Reshaping a minibinder for a phage beta-sandwich protein

The binder covers a surface of beta strands and neighboring loops, where exposed backbone lies beside aliphatic and aromatic side chains. This surface belongs to an LtfC/p132/Gp6 beta-sandwich domain-containing protein from unclassified Caudoviricetes. All structures and binding outcomes here are computed, not measured.

Target sequence: MTAPLPPFLPIPGNFGLPLVRHQDLVIRLAPKAPATTWPAELESIKLIVEPTGADPLEFTADLMDGTQAVIKVESETTDAWPKGWLWSIQMNWAGDPPIYNQVPANGLTVRYDGKRR

Starting 63-residue binder: RRRRRRRVYILLLPGQPTAHLLASIFEDEDGEARASEAEEAVEAAVNAHPDAQIIEIIFEDED

Predicted structure:
């Protein structure tokens, strides 16, 4: 059963991943409610980026003290990424079926390089 | 100079691979009103889905 969609209605889970030249990419995730720390069953959170015609790139989040997850990709790497590559966040859970991987967000990379320095 | 962060609230249900967008906010203006709307959406989702986990995702575009 799914909840009703919110009143403003972008496609669920689909956002541009903002890439800015000379700026590191930082994505932060946090459990908000009811749990405020990650359940023990959470094994990993990753950013998956899919270059056209090449193997996917994976960037594993630092789960820190269990209150957040941080994915950081240095600008020396992301400056080379064009717009239009697929990206997704993947959460991997340990457990019995039907618990498996979840993808809370995905989309295409987007360049905002007009915002310099 | 202006800090622009997208803050996104996602509902996760056990055993479902698909997440549901609850709210998406840019924090550069009207953030207080949008934050109130996001809080209402999160509260409604928790009431409707007591077995769900809400997560917050922040896309940083400047630091």
């Amino acid at each position: 059963m799914t909840a009703p969609l919110p009143p403003f209605l972008p496609i669920p889970g689909n956002f541009g991943l903002p890439l800015v030249r000379h700026q590191d990419l930082v994505i932060r995730l946090a459990p908000k409610a009811p749990a405020t720390t990650w359940p023990a069953e959470l094994e990993s959170i990753k950013l998956i980026v899919e270059p056209t015609g090449a193997d996917p790139l994976e960037f594993t989040a630092d789960l820190m003290d269990g209150t957040q997850a941080v994915i950081k990709v240095e600008s020396e790497t992301t400056d080379a990424w064009p717009k239009g590559w697929l990206w997704s966040i993947q959460m991997n859970w340990a457990g019995d079926p039907p618990i498996y991987n979840q993808v809370p967000a995905n989309g295409l990379t987007v360049r905002y390089d007009g915002k310099r320095r | 100079r202006r800090r622009r962060r997208r803050r996104v609230y996602i509902l996760l249900l056990p055993g479902q691979p698909t997440a549901h967008l609850l709210a998406s906010i840019f924090e550069d203006e009207d953030g207080e009103a949008r934050a109130s709307e996001a809080e209402e959406a999160v509260e409604a989702a928790v009431n409707a889905h007591p077995d769900a986990q809400i997560i917050e995702i922040i896309f940083e575009d400047e630091d």

Initially, the binder's third strand pairs with the target backbone between Val26 and Ala33, setting its own Ile55, Ile57 and Phe59 against hydrophobic side chains. Each step mutates the baseline, meaning the best design so far. Residues belong to the binder unless identified as the target's.

1. With methionine in place of Leu21 and tyrosine in place of Leu22, predicted binding is worse than the baseline's. These second-strand leucines only graze the target, Leu21 at its Pro12 and Gly13, and Leu22 at its Phe8. The variant cannot be placed reliably, so contacts offer no explanation. Both leucines stay.

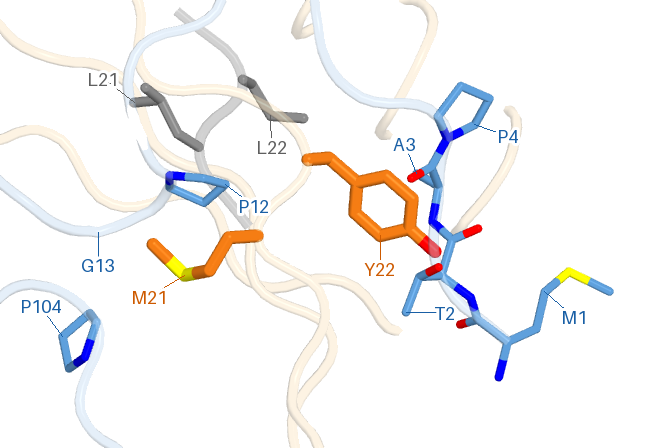
Methionine and tyrosine in place of Leu21 and Leu22, overlaid on the earlier pose, with old side chains gray, new ones orange and target residues, including Pro12 and Gly13, blue. Here and below, any dashes link polar atoms that lie close in one sampled model; a bond that most other predictions lack is treated as absent in the text.

2. The predicted effect of methionine in place of Arg6, tyrosine in place of His49 and asparagine in place of Asp61 is strongly favorable. First-strand Met6 still rests on target Phe15. Loop residue 49 trades its hydrogen bond and packing with target Ala3 for packing on target Leu5. On the third strand, Asp61 only brushed target Gln23, whereas Asn61 lies against the target's Pro18, Val20 and Gln23 and hydrogen-bonds to that proline's backbone. An amide can donate such a bond and a carboxylate cannot, which may help, though no mutation is tested alone. Glu62 also gains backbone pairing with target Asp24, while Ile55 and Phe59 reach the target's Pro31 and Ile89. This variant becomes the baseline.

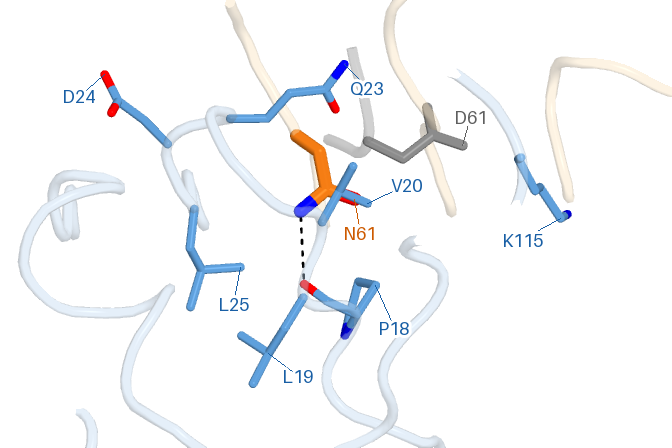
Asparagine in place of Asp61, with target Pro18, Val20, Gln23 and Asp24.

3. The variant with glutamate in place of Pro17 is predicted to bind on par with the baseline. This loop position keeps its backbone hydrogen bond with target Val103, which apparently does not require the proline ring. Ile55 loses contact with target Pro31. Proline stays.

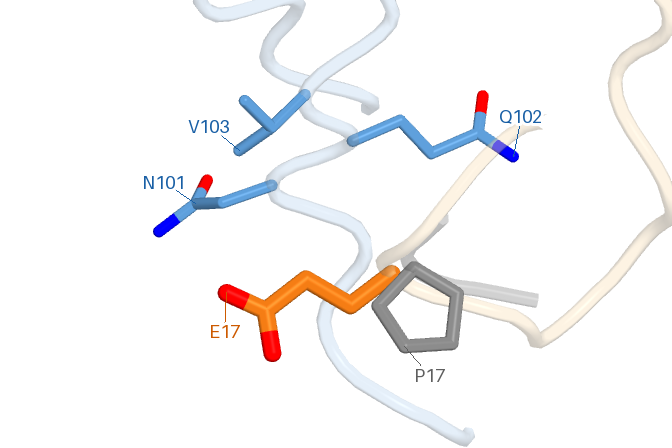
Glutamate in place of Pro17, with target Asn101, Gln102 and Val103.

4. With lysine in place of Ile54 and leucine in place of Glu62, modelled binding is far worse than the baseline's. Ile54 had paired with and leaned on the target's Lys32 and Ala33. Glu62 had paired with target Asp24, touched target Val26 and formed a salt bridge with target Arg28. Now the binder shifts: Lys54 lands by target Asp24, Leu62 has no stable partner, and Ile55 leaves the target's Leu29 and Pro31. Disrupted pairing at both ends of the strand is a likely cause, but neither mutation can be blamed alone. Both are dropped.

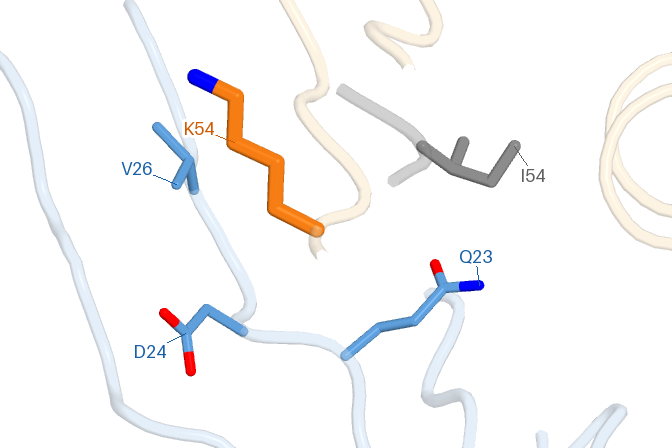
Lysine in place of Ile54, with the old binder overlaid on the new pose beside target Gln23, Asp24 and Val26.

5. The computed effect of methionine in place of Arg4, phenylalanine in place of Leu13 and leucine in place of Ile58 is neutral. Met4 still meets target Tyr112 and removes a positive charge near target Lys115. Phe13 retains the loop's backbone bond to target Gln102, and Leu58 adds packing to its backbone pairing with target Arg28. These plausible refinements bring no net gain and are not kept.

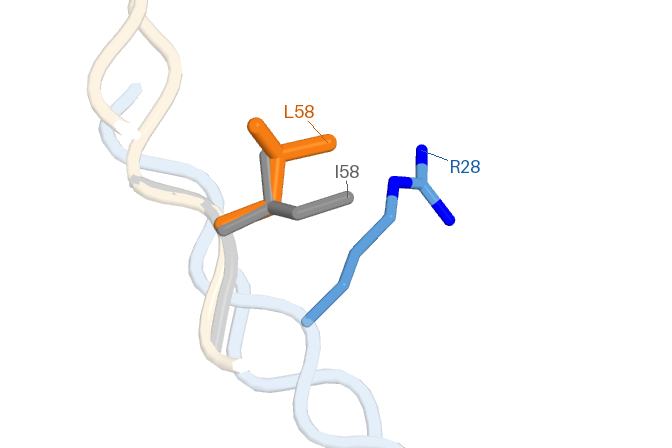
Leucine in place of Ile58, with target Arg28.

6. The variant with alanine in place of Leu12 and serine in place of Gly15 is predicted to bind more weakly than the baseline. First-strand Leu12 had covered the target's Met91 and Pro104, while the short alanine scarcely reaches target Gln102. Loop position 15 remains marginal near target Tyr100. Other contacts rearrange, with Phe59 leaving target Ile89. Lost hydrophobic bulk may be responsible, although replacing a flexible glycine could also matter. The baseline stands.

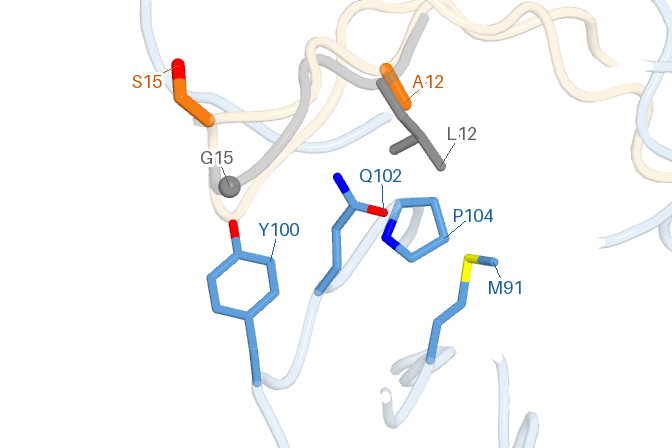
Alanine and serine in place of Leu12 and Gly15, with target Met91, Tyr100, Gln102 and Pro104.

7. With asparagine in place of Asp63, expected binding is on par with the baseline's. Either terminal residue hydrogen-bonds to target Gln23, suggesting that the charge is dispensable. Aspartate stays.

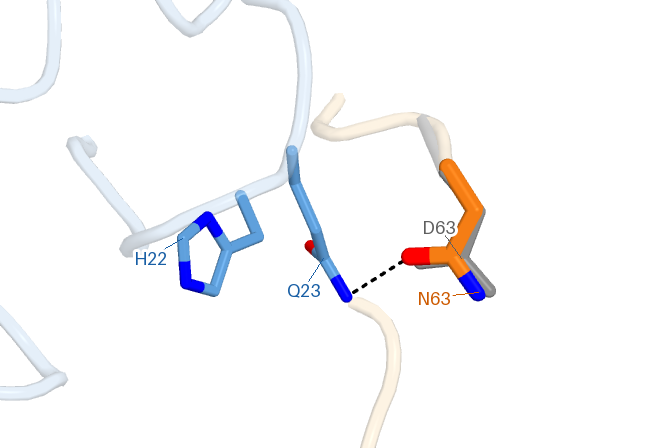
Asparagine in place of Asp63, with target His22 and Gln23.

8. The predicted effect of aspartate in place of Phe26 is favorable. Neither residue at this second-strand position holds a lasting contact with the target. Leu21 newly settles against target Gly13, but the contacts do not clearly explain the gain. Asp26 joins the baseline.

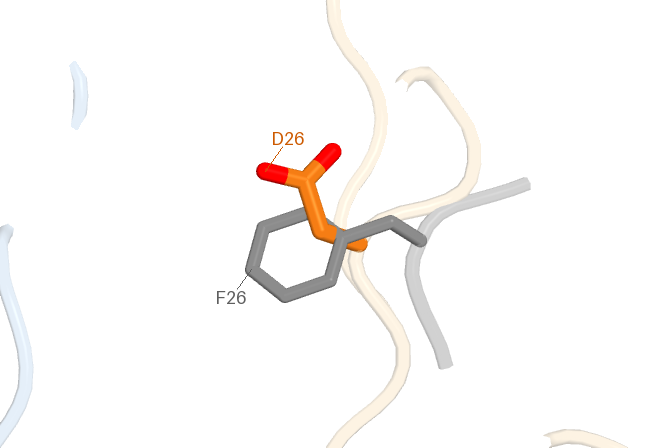
Aspartate in place of Phe26, with no target residue near enough to draw.

9. The variant with tryptophan in place of Tyr49, leucine in place of Ile55 and phenylalanine in place of Glu62 is modelled to bind about as well as the baseline. The ring at 49 moves from target Leu5 to target Pro6. Leu55 keeps the target's Pro31 and Trp38 while exchanging its Leu29 for its Met91. Phe62 loses the salt bridge with target Arg28 but preserves pairing with target Asp24, hinting that this salt bridge is not essential. None is carried forward.

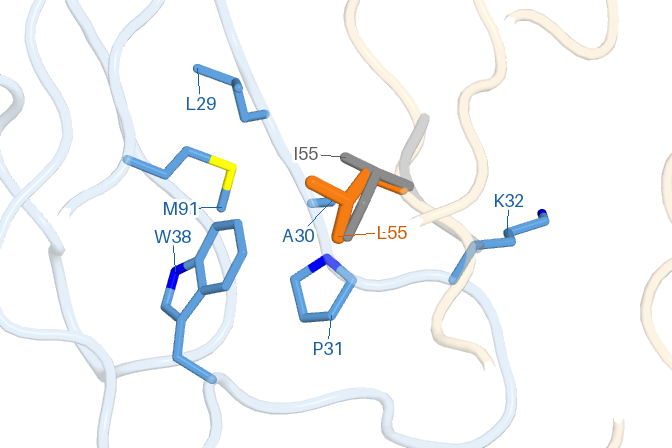
Leucine in place of Ile55, with target Leu29, Pro31, Trp38 and Met91.

10. With methionine in place of Ala52 and valine in place of Ile57, predicted binding roughly matches the baseline's. Met52 reaches from its loop to target Leu5, while the smaller Val57 keeps target Leu29 but loses target Ile89. Ile54 and Ile55 also shed some packing. Gains and losses may cancel, and the baseline is unchanged.

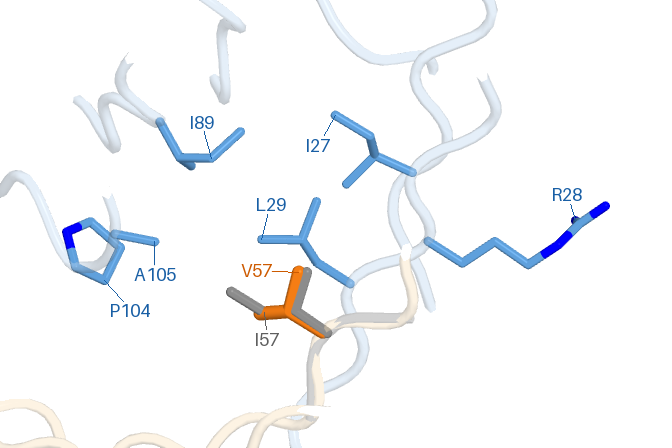
Valine in place of Ile57, with target Ile27, Leu29 and Ile89.

11. The computed effect of glycine in place of both Ala19 and Ala52 is favorable. Ala19 had rested on target Pro104, whereas Gly19 makes a backbone hydrogen bond with target Gln102. Pro17 now pairs with that glutamine too, as Gln16 loses its bond to it. Position 52 still only skims the target's Ala33 and Pro34. Glycine's flexibility may let the loop around 19 fit the target strand better, though the mutations are not separated. Both enter the baseline.

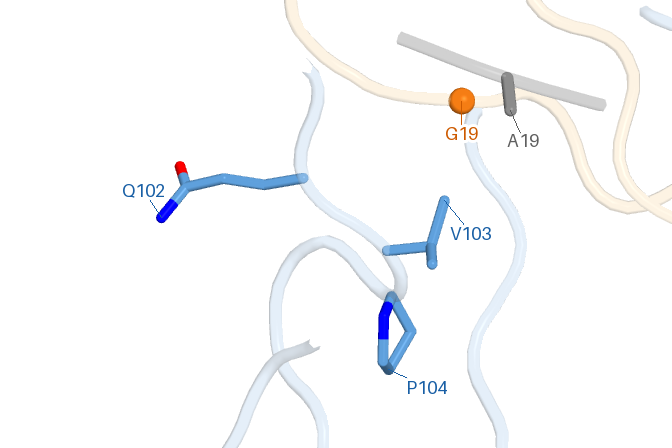
Glycine in place of Ala19, with target Gln102, Val103 and Pro104.

12. The variant with glutamate in place of Pro17 and arginine in place of Glu40 has predicted binding on par with the baseline. Backbone pairing at 17 moves from target Gln102 to target Val103, perhaps an even exchange. On the helix, position 40 loses only a faint contact with target Phe8. Neither mutation is kept.

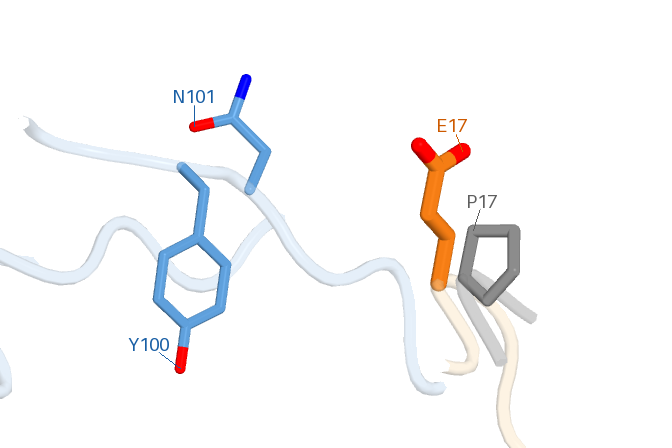
Glutamate in place of Pro17, with target Tyr100 and Asn101.

13. With glutamate in place of Pro17 alone, modelled binding is about the same as the baseline's. Glu17 keeps the pairing with target Gln102 and adds a bond to target Asn101. Both use its backbone, which may explain why the carboxylate offers no advantage. Proline remains.

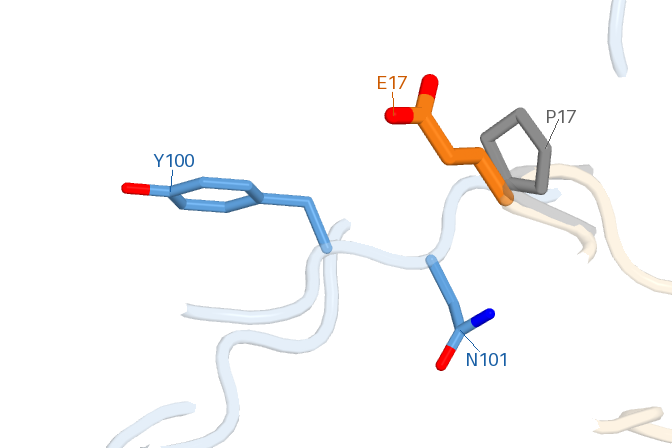
Glutamate in place of Pro17, beside target Tyr100 and Asn101.

14. The predicted effect of glutamate in place of Pro17 and arginine in place of Thr18 is neutral. Glu17 switches its pairing to target Val103 and also leans on it. Compact Thr18 had nestled against the target's Pro12 and Ala105, but the long, charged arginine only brushes the target's Val103 and Asn106. The pair is not adopted.

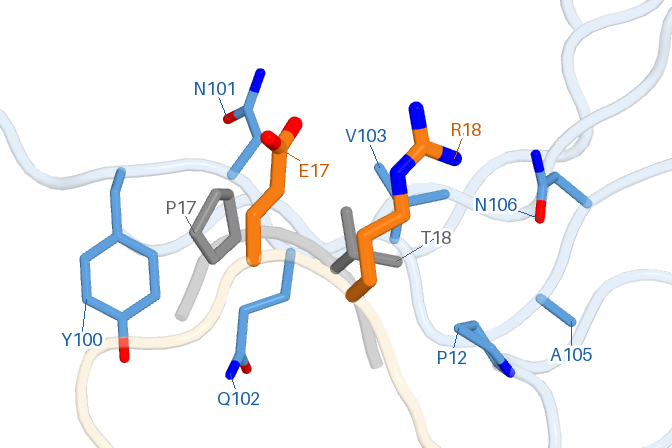
Glutamate and arginine in place of Pro17 and Thr18, with target Pro12, Val103 and Ala105.

15. The variant with glutamate in place of Pro17 and arginine in place of both Thr18 and Asn47 is expected to bind much like the baseline. Glu17 again pairs with target Val103, and Arg18 exchanges threonine's packing for a hydrogen bond to target Asn106. Helix position 47 has no persistent target contact before or after. The baseline holds.

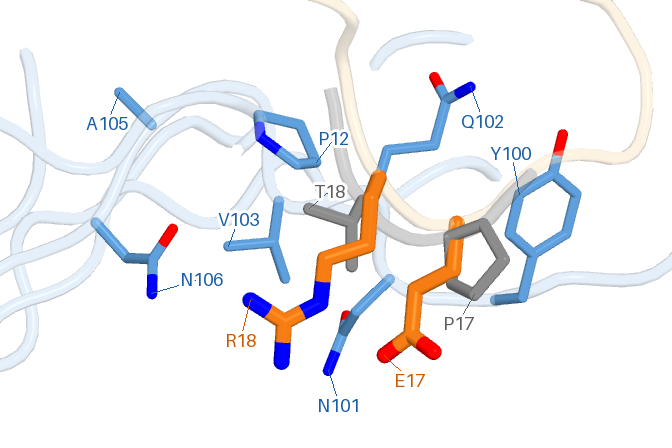
Glutamate and arginine in place of Pro17 and Thr18, with target Gln102, Val103 and Asn106.

16. With histidine in place of Arg3, glutamate in place of Pro17 and arginine in place of Thr18, computed binding is on par with the baseline's. His3 gives up a glancing contact with target Gln23, Glu17 pairs with target Val103, and Arg18 touches the target only lightly. The loop seems to tolerate these side chains without benefiting, and the mutations are left out.

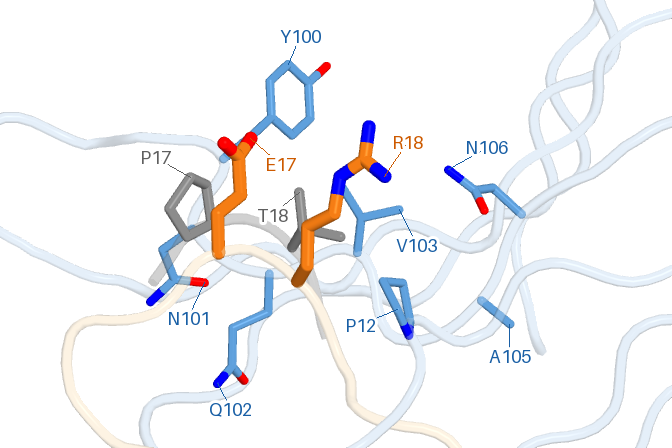
Glutamate and arginine in place of Pro17 and Thr18, with target Pro12, Val103 and Asn106.

The best design comes from step 11 and carries Met6, Gly19, Asp26, Tyr49, Gly52 and Asn61. Its interface is modelled with confidence, and its predicted binding is far better than the starting design's.

Final sequence: RRRRRMRVYILLLPGQPTGHLLASIDEDEDGEARASEAEEAVEAAVNAYPDGQIIEIIFENED

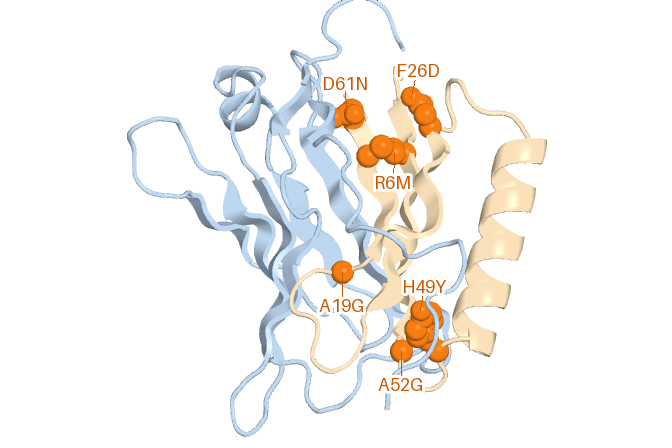
The final complex, with the target pale blue, the binder pale orange and side chains that differ from the start as orange spheres.

The predictions favor a binder strand, here positions 54 to 62, paired along the target backbone from Asp24 to Ala33. Its packing face suits hydrophobic side chains: Ile55 against the target's Leu29, Pro31 and Trp38, Ile57 against the target's Leu29 and Ile89, and Phe59 in a patch including the target's Phe15, Ile27 and Trp87. Polar contacts complete the strand, with Glu60 bridging to target Arg28 and the amide of Asn61 bonding to the backbone of target Pro18.

Around that strand, the favored designs place Leu12 on target Met91, Met6 on target Pro18 and an aromatic ring at 49 near the target's Leu5 and Pro6. They also have glycine at 19, pairing with target Gln102. These preferences come from combined mutations, while aspartate at 26 helps on its own for unclear reasons. Charged replacements at 17 and 18 bring no predicted gain. The combinations to avoid are those that unseat the paired strand's ends, shrink Leu12 while replacing Gly15, or put methionine and tyrosine at 21 and 22.